The target was methylthioribulose-1-phosphate dehydratase from Thermoflexus: MRWGIREQRLREALVEIGARLYARGLVSANDGNLSARLDEGRILITPRGRSKGHLRPEDLVVIDPEGRVIQPGRGMAMPSSEWPMHVEAYRQRPDVGAVLHAHPPFTVALTVAGVPFPSEILPEVVMGIGKVPTARLAVPSSEDDALAIREWIREHDAVLLPHHGVVTVGRTVEEAWVILERIEYAAKVYLLSRILGEARPLPPEFLAALVTTG

The starting design was a minibinder of 69 residues: SIYEEYLGETEADIRALQRLVAHLQRRAAVAGGQQAADDRRRVSKLQEVIAWLEGDAAFLRRMIAIENQ

In silico complex, binder last:
Amino acid sequence: MRWGIREQRLREALVEIGARLYARGLVSANDGNLSARLDEGRILITPRGRSKGHLRPEDLVVIDPEGRVIQPGRGMAMPSSEWPMHVEAYRQRPDVGAVLHAHPPFTVALTVAGVPFPSEILPEVVMGIGKVPTARLAVPSSEDDALAIREWIREHDAVLLPHHGVVTVGRTVEEAWVILERIEYAAKVYLLSRILGEARPLPPEFLAALVTTG
Amino acid sequence: SIYEEYLGETEADIRALQRLVAHLQRRAAVAGGQQAADDRRRVSKLQEVIAWLEGDAAFLRRMIAIENQ
Repeated sequence: MRWGIREQRLREALVEIGARLYARGLVSANDGNLSARLDEGRILITPRGRSKGHLRPEDLVVIDPEGRVIQPGRGMAMPSSEWPMHVEAYRQRPDVGAVLHAHPPFTVALTVAGVPFPSEILPEVVMGIGKVPTARLAVPSSEDDALAIREWIREHDAVLLPHHGVVTVGRTVEEAWVILERIEYAAKVYLLSRILGEARPLPPEFLAALVTTG
Repeated sequence: SIYEEYLGETEADIRALQRLVAHLQRRAAVAGGQQAADDRRRVSKLQEVIAWLEGDAAFLRRMIAIENQ
């Protein structure tokens, strides 16, 4: 089956990013889910019960903003059970074209330890992401996750889900991926620095300079 | 392949951490006292991180071997 050029590119992008998530150990088993906005009434999302590292473009599912299946994936595949969180992000953020959810282990470790995300230790996080809030504890694979991110996703491109994972958004699949990748890198750097001593944020004058030049 | 790309990154991380461990071991040998004890504790924790990364590298090598069949 052929899709229009834009839909073809989005399907290929989600498949590629799924493979990168799997190869980096940022999802395990059938965890994680990725989506892209096709248009105002259609969302392209990964199927439930499938490894995100081994998807093909035809495996993806098309849903409407209410979660109704417009086009099932190959073999009548149904959308990720976490689709409500994706729909919520798109509803709160008309500028968003992609939503990624993964379980990056260093980032999740921060939430398990009760450590707020260290947004101010790396210039690229300050300039490109800003603050990353941690939502309240919520029941996974339910509307509870959607409610938990609602207030945060309006103003932030990433939200941590304690004991669970992270949600990132972007205008494109690549932007959402870069945010996710940088978040996990920062979490790793933070944890390594804690082994050496204290993790020091950037000096306030330097932080002010990054924001004004950005 | 993406597996080869990430293996290269993982191996570079392991090498960097191994150099840090060697540095801390030398510092501990010179300093003595509480500072040396702290550095030896840091070495122990970093070696656990290295072991984690070595597991990741082993996974990536296995996936590359599968690709080459």

The site had two main patches. One centred on the target's Y22 and A23, flanked by the positively charged R20 and R24. The other was a hydrophobic stretch of helix bearing L192, I195 and L196, with K188 at one end. The binder laid two helices across both patches and also reached the target's P105. All structures and binding changes described here were computed by a predictive model, and none was measured.

## Step 1: positions 8 and 68

The first step combined G to A at position 8 with N to R at position 68. Neither original residue had a steady contact with the target. The pair was predicted to be harmless but no real help, and the starting sequence remained the working design. The new side chains did not engage the target either, which probably explains the indifference.

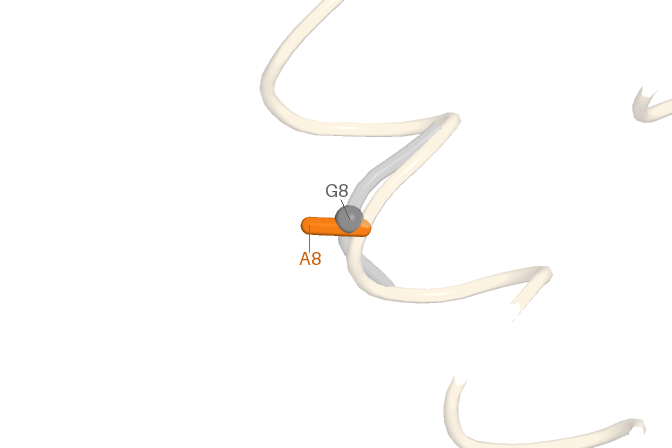
G to A at position 8, with the old side chain gray and the new one orange; target residues, blue in close-ups, are too distant to appear here. These views use one predicted model apiece and draw its polar contacts as dashes; the description keeps to bonds found in a majority of the models.

## Step 2: positions 2 and 3

I to V at position 2 came with Y to W at position 3. The binder's I2 had rested against the target's A19, R20 and A23, and its Y3 against A23. Predicted affinity decreased sharply, and both edits were dropped. The variant could not be placed reliably on the target. A shorter side chain beside a bulkier one may have spoiled the fit, but their effects could not be separated.

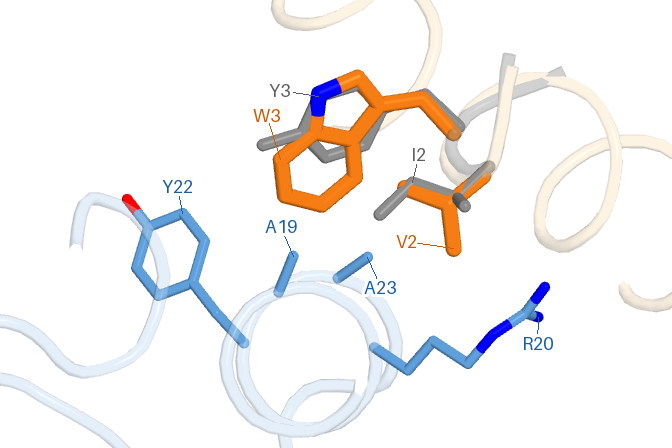
I to V at position 2 and Y to W at position 3, overlaid on the earlier pose, with target A19, R20, Y22 and A23.

## Step 3: position 53

The edit was L to D at position 53, in the second helix, where the leucine had made no lasting target contact. The predicted effect was strongly positive, and the variant became the working design. D53 formed a salt bridge with the target's K188, while the binder's D13 lost its own bridge to that lysine. Position 53 was probably the better place from which to offer K188 a negative charge.

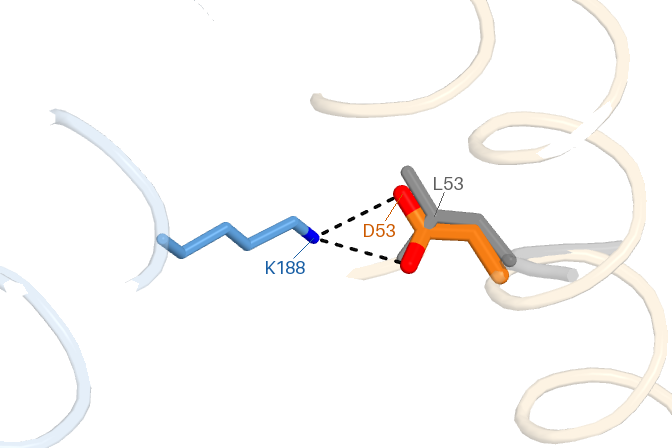
L to D at position 53, with target K188.

## Step 4: position 59

F to D at position 59 replaced a ring that lay against the target's Y22. This was computed to be highly unfavorable, so F59 stayed. No dependable binding arrangement emerged. Aspartate is short and costly to remove from water, and it probably could not stand in for an aromatic surface.

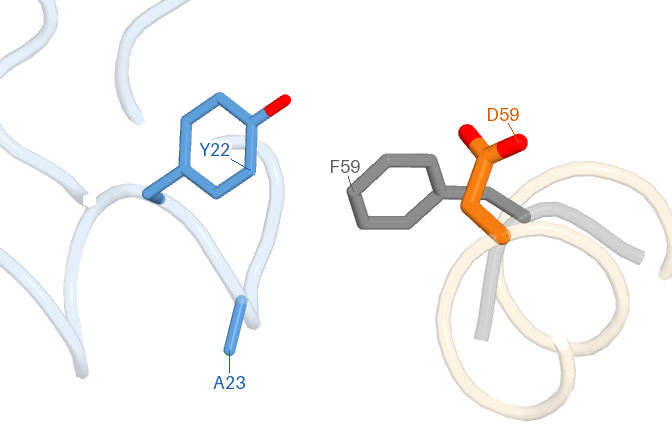
F to D at position 59, with target Y22 and A23.

## Step 5: position 42

Next came R to W at position 42. The arginine had lain along the target's I195 and L196 and hydrogen-bonded to their backbone. The variant was expected to be a much weaker binder and was set aside. Its position on the target was uncertain. A broad, rigid indole presumably could not reproduce the flexible reach and polar tip of arginine.

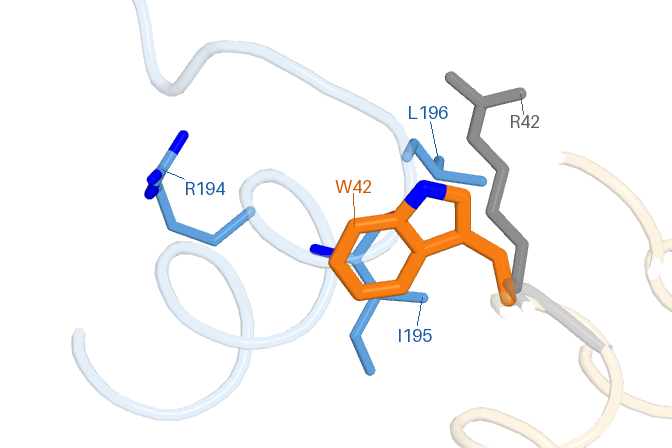
R to W at position 42, overlaid on the earlier pose, with target R194, I195 and L196.

## Step 6: position 17

L to A at position 17 shortened a first-helix side chain that touched the target's L192. The edit was predicted to be very harmful, and leucine was retained. The complex could no longer be modelled with confidence. Alanine may have left a hollow beside L192, or loosened the packing between the binder's own helices.

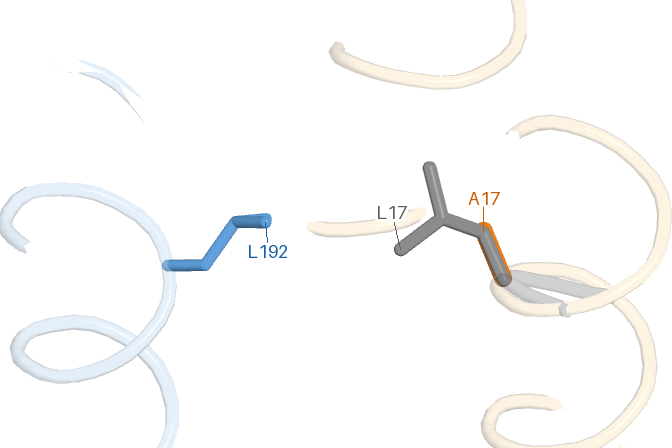
L to A at position 17, overlaid on the earlier pose, with target L192.

## Step 7: position 6

The edit was Y to E at position 6, whose ring had leaned on the target's A23 and R24. The predicted effect was strongly negative, and the working design kept Y6. The variant had no well-defined placement. Although an acid might seem suited to the nearby arginines, any attraction apparently failed to make up for the lost tyrosine.

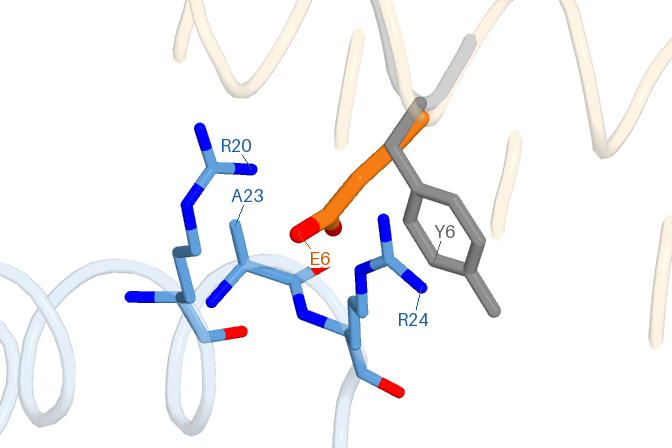
Y to E at position 6, overlaid on the earlier pose, with target R20, A23 and R24.

## Step 8: position 63

M to Q at position 63 altered a residue late in the second helix that only grazed the target's Y22 and H54. Predicted affinity increased, and Q63 joined D53 in the working design. The glutamine merely brushed Y22, so the contacts did not explain the gain. A polar amide may simply suit the edge of the interface better.

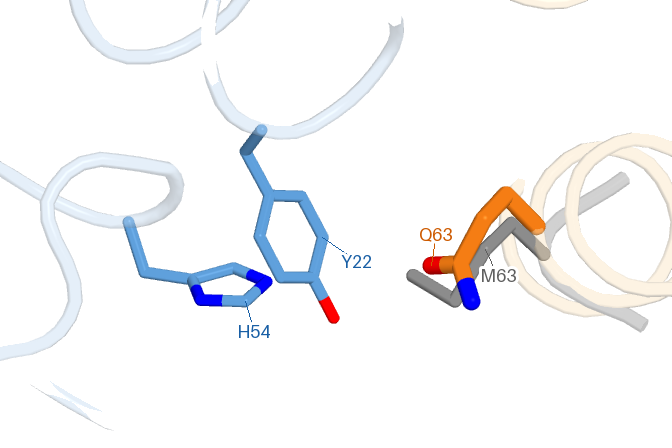
M to Q at position 63, with target Y22 and H54.

## Step 9: position 3

Y to R at position 3 exchanged the ring resting on the target's A23 for a flexible cation. The exchange was computed to be very unfavorable and was not kept. No reliable arrangement was found for the complex. Loss of the tyrosine's fit was a plausible cause, as in step 2, perhaps compounded here by positive charge near an arginine-rich patch.

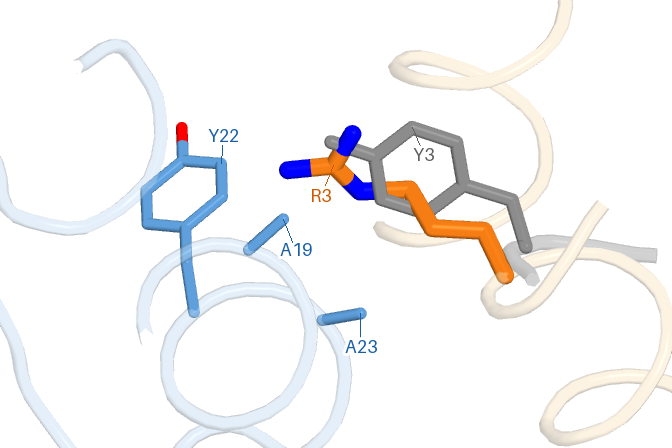
Y to R at position 3, overlaid on the earlier pose, with target A19, Y22 and A23.

## Step 10: position 6

Y to F at position 6 removed only a hydroxyl group. In the working design, Y6 touched the target's A23 and R24 and hydrogen-bonded to its R20. The variant was expected to be a weaker binder, so tyrosine stayed. F6 lay against all three residues but made no hydrogen bond. Taken with the larger penalty for glutamate, this suggested that the ring did much of the work and the hydroxyl added to it, although the bond to R20 did not appear in every model with Y6.

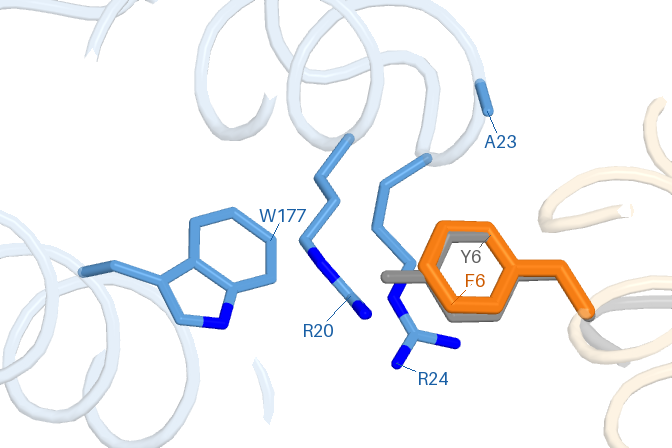
Y to F at position 6, with target R20, A23, R24 and W177.

## Step 11: positions 48 and 56

E to G at position 48 was paired with D to H at position 56. Neither acid had been in steady contact with the target. Together the edits were predicted to be helpful, and both entered the working design. H56 hydrogen-bonded to the backbone of the target's A23 and lay against its R24. G48 made no lasting contact, and the binder's I2 lost touch with the target's A19. The new contacts offered a likely explanation, but this step alone could not divide the credit.

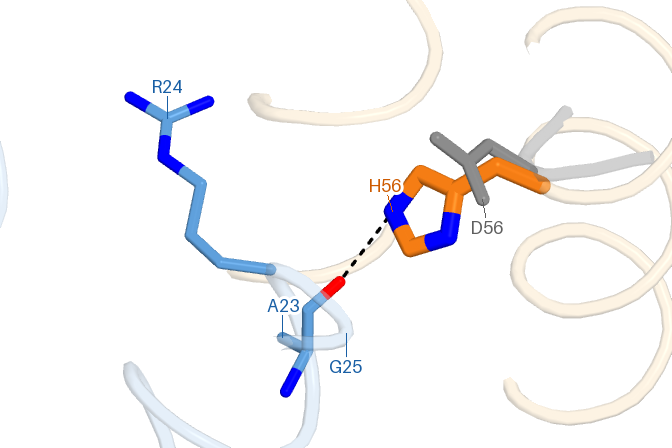
D to H at position 56, with target A23, R24 and G25.

## Step 12: position 42

The edit was R to V at position 42. The arginine still covered the target's I195 and L196, with a hydrogen bond to the L196 backbone. Predicted affinity decreased, and R42 was retained. Valine only skimmed those residues, probably being too short to cover them, and its side chain had no hydrogen bond donor.

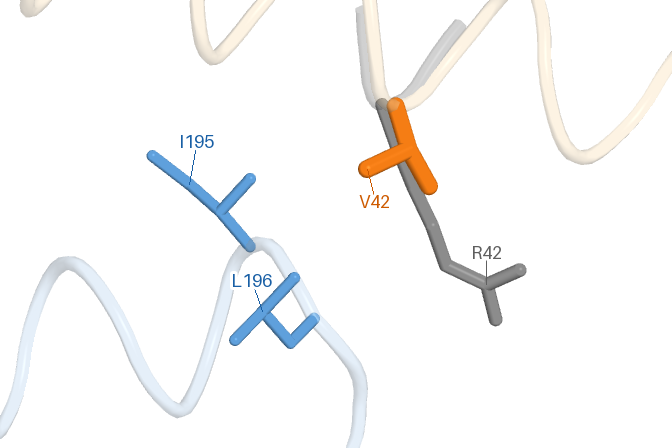
R to V at position 42, with target I195 and L196.

## Step 13: position 45

K to Q at position 45 removed the charge from a side chain lying against the target's I195. The predicted effect was about neutral, and the working design kept K45. Glutamine preserved the contact, and the binder's R42 gained a hydrogen bond to the I195 backbone without evident benefit. The carbon chain at position 45 seemed to matter more than the charge.

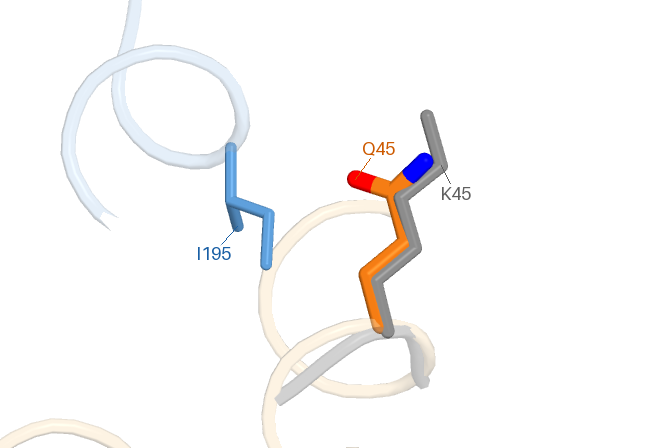
K to Q at position 45, with target I195.

## Step 14: position 56

H to L at position 56 replaced the histidine that bonded to the backbone of the target's A23 and touched its R24. This was predicted to be very harmful, and H56 stayed. Leucine still met R24, but the hydrogen bond was gone. The result isolated the value of histidine and suggested that it lay largely in that bond, since a backbone group covered without a polar partner is costly.

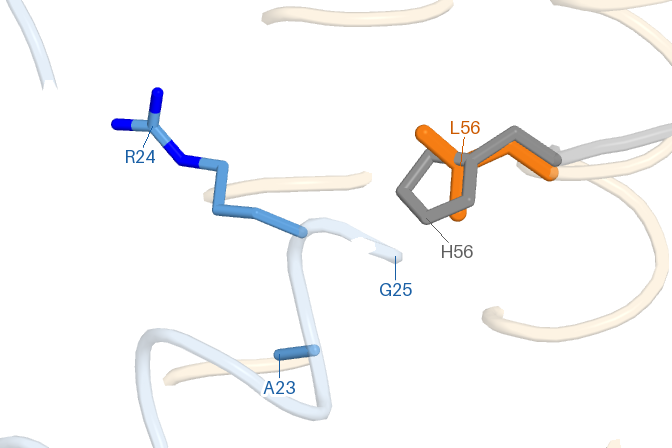
H to L at position 56, with target A23, R24 and G25.

## Step 15: positions 6 and 53

Y to H at position 6 was combined with D to A at position 53. Y6 had contacted the target's A23 and R24, and D53 had paired with its K188. The variant was expected to be a far weaker binder and was discarded. H6 kept only the R24 contact, A53 had no steady partner, and the binder's L20 came away from the target's L196. Both patches lost contacts, so neither edit could be blamed alone.

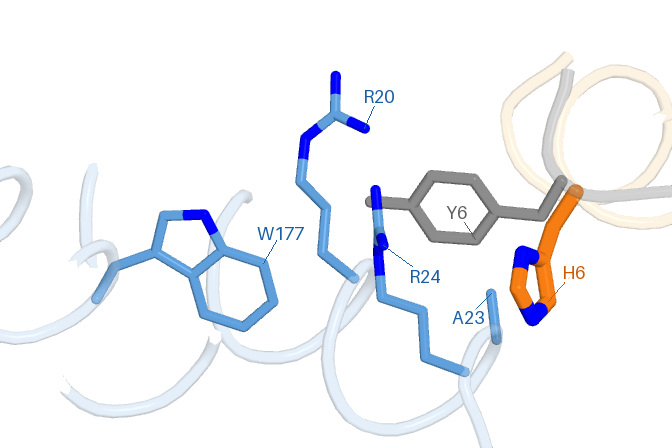
Y to H at position 6, with target R20, A23, R24 and W177.

## Step 16: position 42

R to L at position 42 put a medium-sized hydrophobic residue where arginine had met the target's I195 and L196 and bonded to the L196 backbone. Predicted affinity decreased steeply, and the edit was rejected. The variant could not be positioned with confidence. With tryptophan, valine and leucine all falling short, the position probably needed length and a polar tip together. The contacts did not reveal why leucine fared worse than valine.

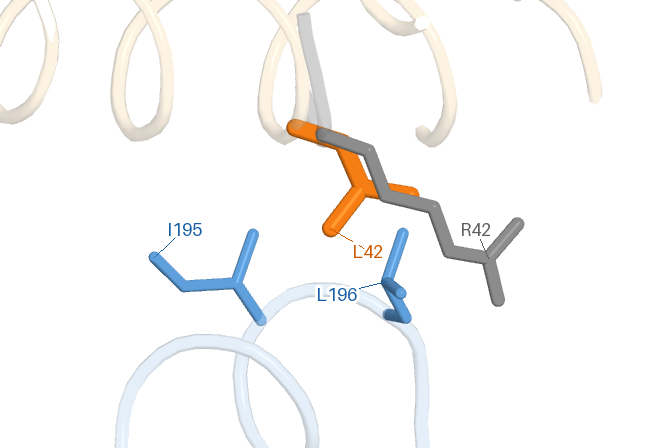
R to L at position 42, with target I195 and L196.

## Step 17: position 20

L to G at position 20 removed a first-helix side chain that sat against the target's L196. The edit was computed to be unfavorable, and leucine stayed. Glycine made no steady contact with the target. Lost hydrophobic packing was the likely cause, and glycine's flexibility may also have weakened the helix.

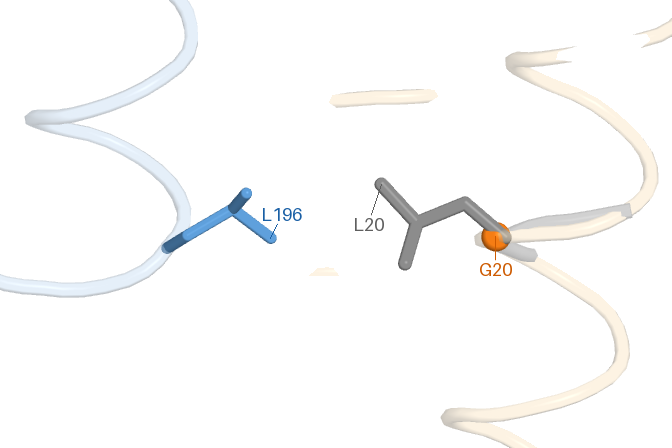
L to G at position 20, with target L196.

## Step 18: position 24

L to I at position 24 moved the branch point of a side chain that only brushed the target's L196. Predicted affinity was essentially unchanged, and the edit was not carried forward. Isoleucine touched L196 just as lightly, suggesting that either shape could fit at this margin.

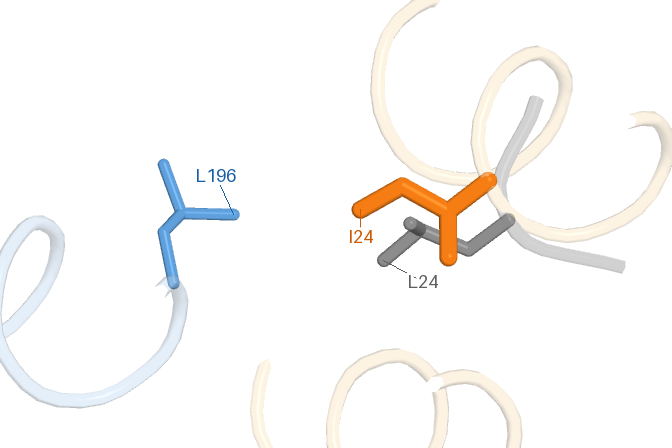
L to I at position 24, with target L196.

## The resulting design

The best design of the series was the working design reached in step 11: SIYEEYLGETEADIRALQRLVAHLQRRAAVAGGQQAADDRRRVSKLQGVIAWDEGHAAFLRRQIAIENQ

It carried E to G at position 48, L to D at position 53, D to H at position 56 and M to Q at position 63. Its interface was modelled with confidence, and it was expected to be a much stronger binder than the starting design.

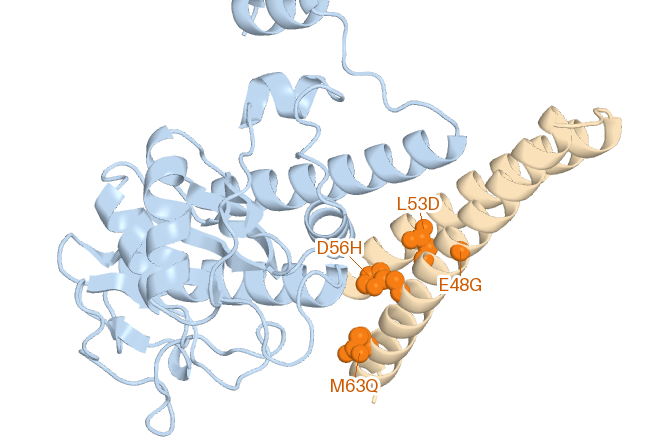
The whole final complex, with the target pale blue, the binder pale orange and the side chains that differ from the start as orange spheres.

## What the target wanted

At the patch around the target's A23, the predictions favored aromatic side chains on the binder: tyrosine at positions 3 and 6, phenylalanine at 59, and a histidine at 56 able to hydrogen-bond to the target backbone. At the hydrophobic helix, they favored leucine at binder positions 17 and 20, with a polar anchor at each end: D53 for the target's K188, and R42 for the backbone around its L196. L17 had no steady target contact in the final model, so its role may have been partly structural.

At the margins, the predictions preferred glutamine to methionine at position 63 and tolerated the edits tried at 8, 24, 45 and 68. G48 was never examined alone. The binder's I2, E9, L46, V49, W52 and L60 also contacted the target, but no step isolated their contributions.

The predictions disfavored replacing interface rings with charged residues, trimming L17 or L20, and exchanging the backbone-bonding side chains at 42 and 56 for hydrophobic ones. Overall, they favored close aromatic and aliphatic packing, held by a few polar groups that each had a specific partner on the target.